Q: The target is a MarR family DNA-binding transcriptional regulator: MDTQFSPGPGQLIQRMARMSNRWLEPRLQEMGLAVAQVPVFGALQQRGPLSQRELATLLHVEQPTMAQLLNRMERDGLIVRKPDPKDGRSSLISITLRALKRSEAARDVLMEGRQISLQGFTKAEVDTLQQLLQRMVDNMEEELGK

The starting antibody Fv, numbered sequentially along each chain, is: VH: QVQLQESGPGLVKPSETLSLTCTVSGFTSPIIFIHWVRQAPGKGLEWLGVILVGVGIYYNTPFTSRLTISVDTSKNQFSLKLSSVTAADTAVYYCARMLLNDGDHWGQGTLVTVSS VL: EIVLTQSPDFQSVTPKEKVTITCRASQSIVRLLHWYQQKPDQSPKLLIKHAKFLESGIPSRFSGSGSGTDFTLTINSLEAEDAATYYCQQSRTDLLTFGQGTKLEIK

A: All complexes here are modeled, so every binding outcome is a prediction rather than a measurement.

Q: The first candidate is light R92F, in CDR-L3, where Arg92 sits near target Arg102. Is predicted binding stronger or weaker?

A: Much stronger. Phe92 rests against Arg102 and forms a backbone hydrogen bond with it, while light Val30 and Leu32 pick up target Met31. Trading repulsion between positive charges for aromatic packing probably explains the gain. This becomes the running best.

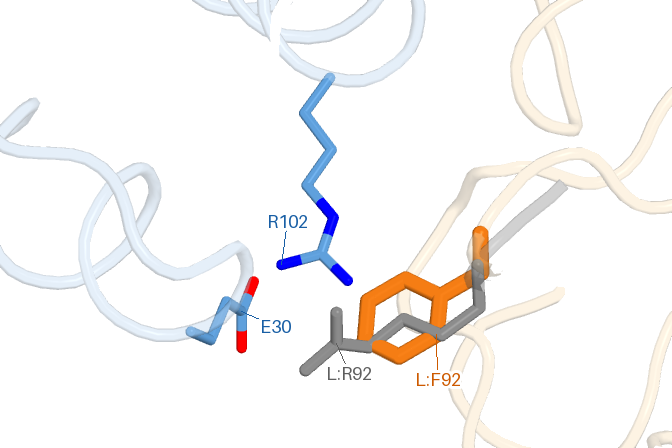
Light R92F beside target Glu30 and Arg102, with the old side chain gray, the new one orange and target residues blue. Dashes in these pictures mark polar contacts in a single prediction; the text goes by what most predictions agree on, which may be fewer bonds.

Q: Nearby, light Asp94 forms a salt bridge with target Arg98. True or false: D94Y strengthens binding.

A: False; predicted binding gets far weaker. Tyr94 only grazes target Leu97, and its neutral ring seems a poor substitute for an acid beside this basic stretch.

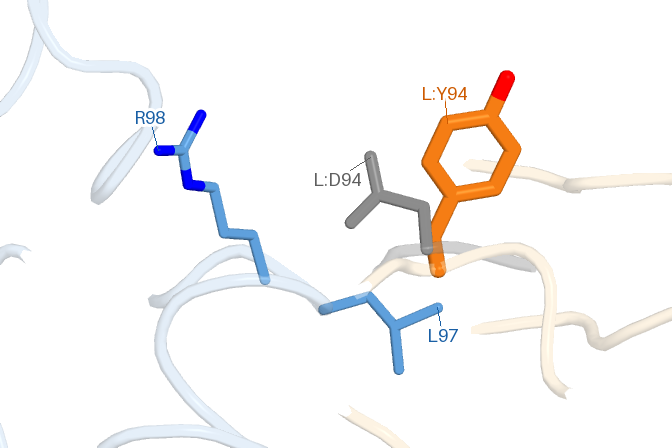
Light D94Y with target Leu97 and Arg98.

Q: Heavy Gly54, in CDR-H2, makes a backbone hydrogen bond to target Lys82. Gain, loss or no change from G54A?

A: Essentially no predicted change. Alanine keeps the bond and its methyl adds no contact, so glycine stays.

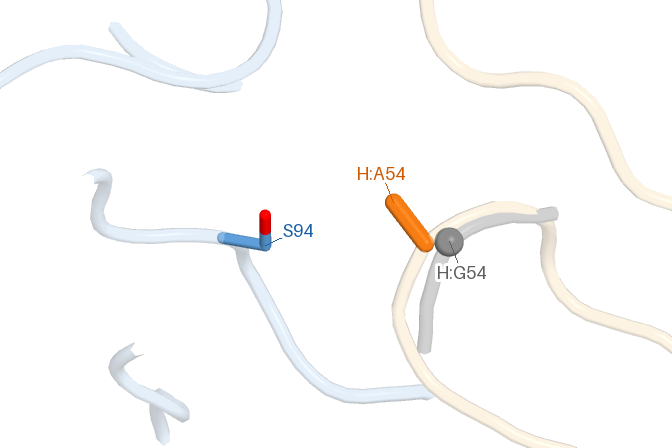
Heavy G54A near target Ser94.

Q: Heavy Ile31, in CDR-H1, touches target Gln45, and light Phe92 holds target Arg102. Would heavy I31L with light F92Y be worth keeping?

A: Not especially; modeled binding barely changes, and neither is kept. Leu31 adds target Ile95 and Leu100, while Tyr92 repeats phenylalanine's contacts. Both mutations are conservative, which may explain the tie.

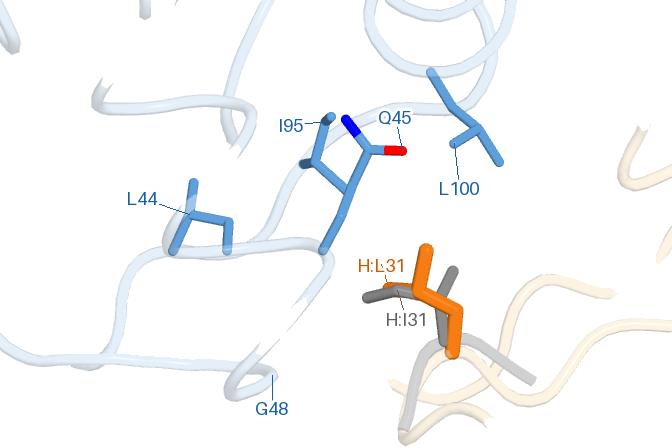
Heavy I31L among target Gln45, Ile95 and Leu100.

Q: Light Lys52, in CDR-L2, has a salt bridge to target Glu112. Pick the word for K52Y: stronger or weaker?

A: Neither; the prediction is about equal. Tyr52 finds no lasting target contact, which suggests the bridge is dispensable. The running best stands.

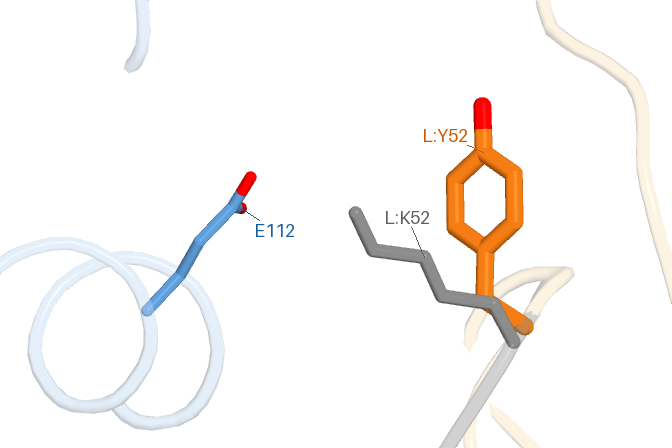
Light K52Y with target Glu112.

Q: Light Leu32, in CDR-L1, nestles against target Met31, Lys101, Arg102 and Ala105. True or false: L32E improves binding.

A: False; computed binding falls sharply. Glu32 merely brushes Lys101 and Ala105, and light His50 and Phe92 lose their hydrogen bonds to the target. Despite the positive charges nearby, this spot apparently needs nonpolar packing.

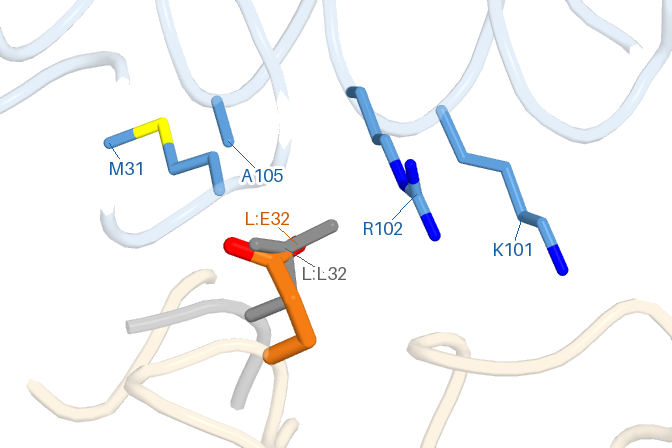
Light L32E amid target Met31, Lys101, Arg102 and Ala105.

Q: Light Leu96, in CDR-L3, has no consistent target contact in the running best. Gain, loss or no change from L96D?

A: A predicted gain. Asp96 forms a salt bridge with target Lys101, probably giving an idle position a useful partner. It joins light R92F in the running best.

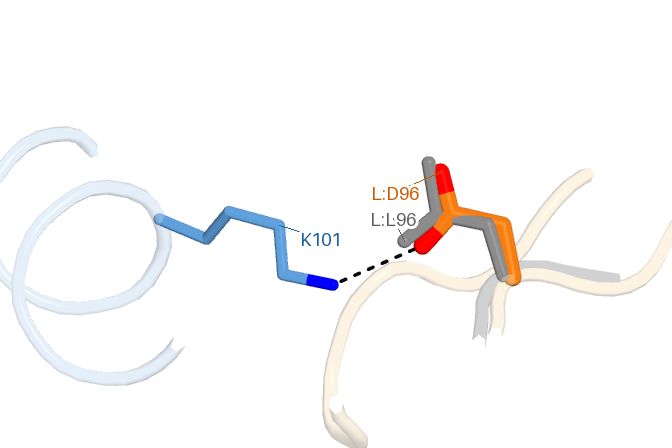
Light L96D with target Lys101.

Q: Light Val30, in CDR-L1, lies against target Glu30 and Met31. Would V30Y be worth adopting?

A: No, predicted binding declines. Tyr30 touches the same pair, but light Arg31 loses target Val109, and light Leu32 loses target Met31 and Ala105. The larger ring may displace its neighbors.

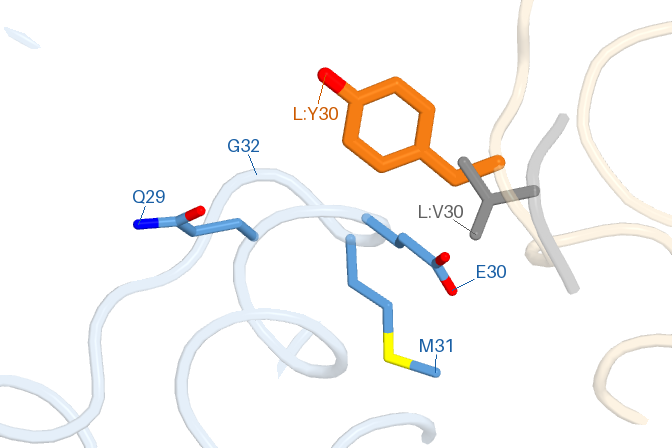
Light V30Y beside target Glu30 and Met31.

Q: Heavy Leu99, in CDR-H3, contacts target Leu100 and Glu104. Is the L99H candidate stronger or weaker?

A: Neither; it is modeled as about equal. His99 only skims Glu104, so leucine's contacts seem to contribute little. The mutation is not carried forward.

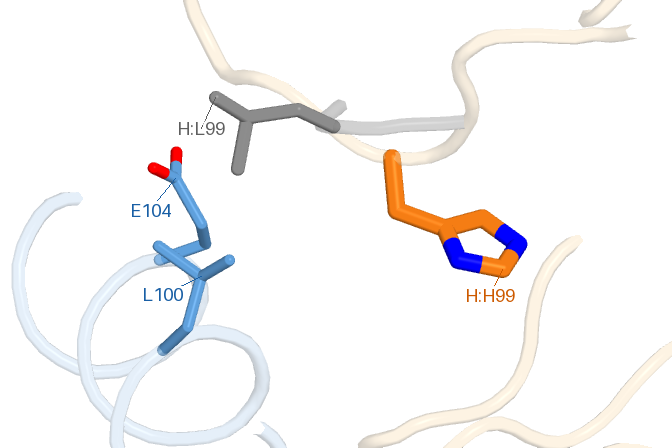
Heavy L99H with target Leu100 and Glu104.

Q: In CDR-H1, heavy Phe33 touches target Leu100. In CDR-L1, light Arg31 touches target Met31 and Val109 and pairs with Glu112. True or false: heavy F33R plus light R31I strengthens binding.

A: True, predicted binding improves, and both enter the running best. Heavy Arg33 lies along target Leu97 and Leu100 and forms a salt bridge with Glu104. Light Ile31 exchanges arginine's contacts for target Ala105. Either the charge pair or the new packing could help, but the mutations arrive together, so neither gets sole credit.

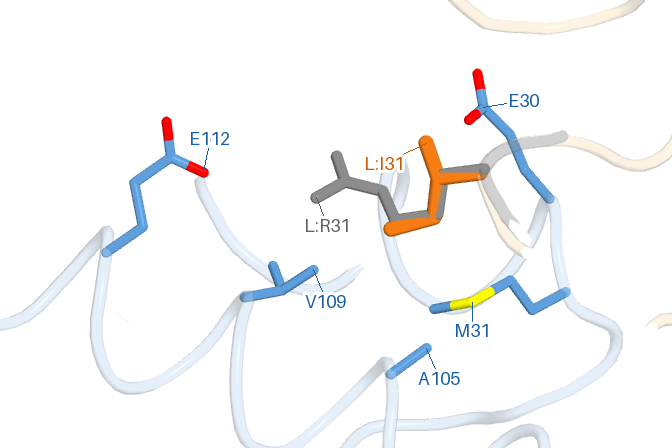
Light R31I with target Met31, Ala105, Val109 and Glu112.

Q: Heavy Arg33 now holds those contacts, and heavy Tyr58, in CDR-H2, leans on target Leu97. Gain, loss or no change from heavy R33L with Y58R?

A: No appreciable computed change, so the running best stays. Leu33 scarcely reaches target Leu97 and Leu100, Arg58 grazes Leu97, and the salt bridge disappears. Heavy Asn101 gains a backbone hydrogen bond to target Glu104, which might compensate, but the contacts do not clearly explain the tie.

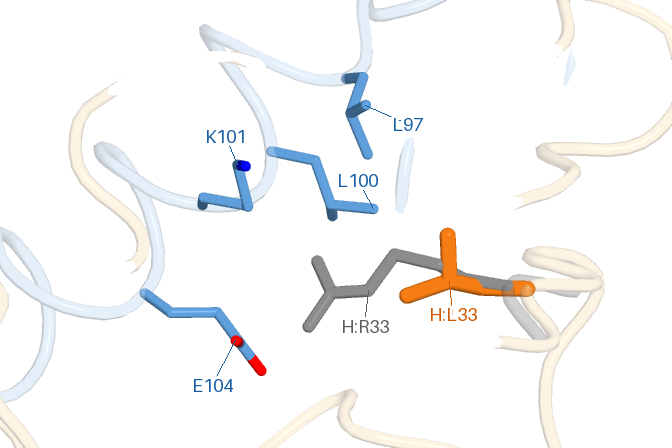
Heavy R33L near target Leu97, Leu100 and Glu104.

Q: Light His50, in CDR-L2, sits against target Glu104 and Ala105 and hydrogen-bonds to Asp108. Would H50Y be worth keeping?

A: No, expected binding drops steeply. Tyr50 retains the packing but lacks the hydrogen bond, and light Ile31 and Leu32 both lose target Ala105. Tyrosine is probably too long for the space histidine fills.

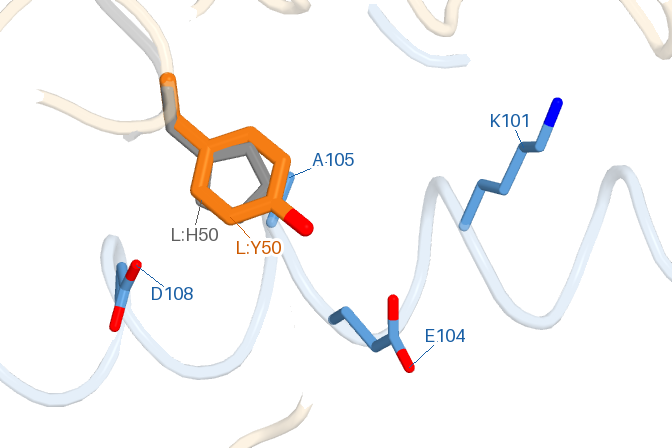
Light H50Y with target Glu104, Ala105 and Asp108.

Q: Heavy Ile31 now contacts target Gln45 and Leu100. Stronger or weaker with I31R?

A: Weaker, by prediction. Arg31 makes only glancing contact with target Leu44, Gly48, Pro49 and Ser94, and heavy Pro30 comes away from the target. Since the candidate carrying leucine here holds level, a compact nonpolar side chain seems to fit better than a long charged one.

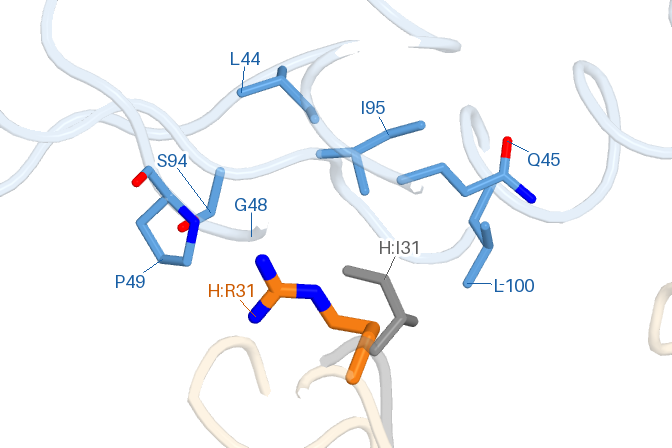
Heavy I31R among target Leu44, Gln45, Gly48, Pro49, Ser94 and Leu100.

Q: Heavy Pro30, in CDR-H1, rests on target Gln46, Arg47 and Gly48, and light Asp96 pairs with target Lys101. True or false: heavy P30T with light D96L strengthens binding.

A: False; modeled binding weakens. Thr30 touches Arg47 and hydrogen-bonds to the backbone of target Gln45 and Gly48, while Leu96 meets Lys101 without a salt bridge. The earlier L96D result points to that missing bridge as a likely cause; threonine's own effect is unresolved.

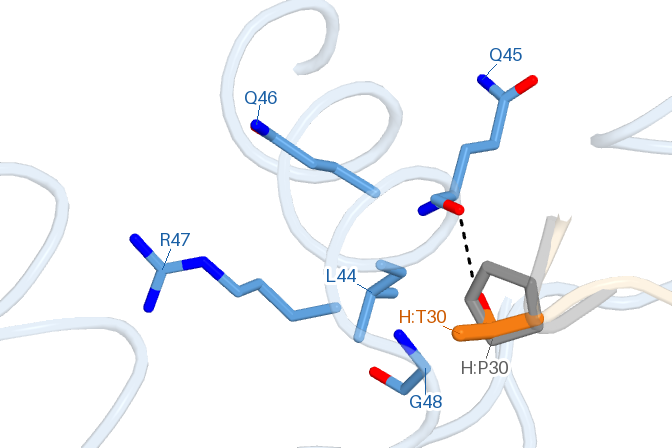
Heavy P30T beside target Gln45, Gln46, Arg47 and Gly48.

Q: Which candidate is best overall?

A: The one carrying heavy F33R and light R31I, R92F and L96D. It is predicted to bind far better than the start, with a confidently modeled interface: VH: QVQLQESGPGLVKPSETLSLTCTVSGFTSPIIRIHWVRQAPGKGLEWLGVILVGVGIYYNTPFTSRLTISVDTSKNQFSLKLSSVTAADTAVYYCARMLLNDGDHWGQGTLVTVSS VL: EIVLTQSPDFQSVTPKEKVTITCRASQSIVILLHWYQQKPDQSPKLLIKHAKFLESGIPSRFSGSGSGTDFTLTINSLEAEDAATYYCQQSFTDLDTFGQGTKLEIK

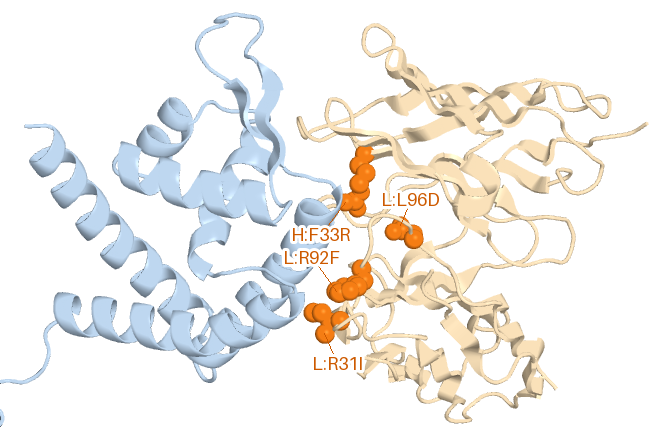
The final complex, with the target pale blue, the binder pale orange and side chains that differ from the start as orange spheres.

Q: What does this target want from a binder?

A: The predictions favor a close fit to the target's helical stretch from Leu97 to Asp108, especially through the light chain. They favor nonpolar leucine at light 32, hydrogen-bonding histidine at light 50, an aromatic ring at light 92 against target Arg102, and aspartate at light 96 facing target Lys101. Aspartate also beats tyrosine at light 94, although in the final model it touches target Leu97 rather than bridging to Arg98.

Heavy 31 appears to suit a compact nonpolar residue, and heavy Arg33 with light Ile31 is favored as a pair. Light 52 and heavy 54 and 99 tolerate the mutations tried. The predictions disfavor a positive charge at light 92 or heavy 31, an acid at light 32, and bulky tyrosine at light 30 or 50.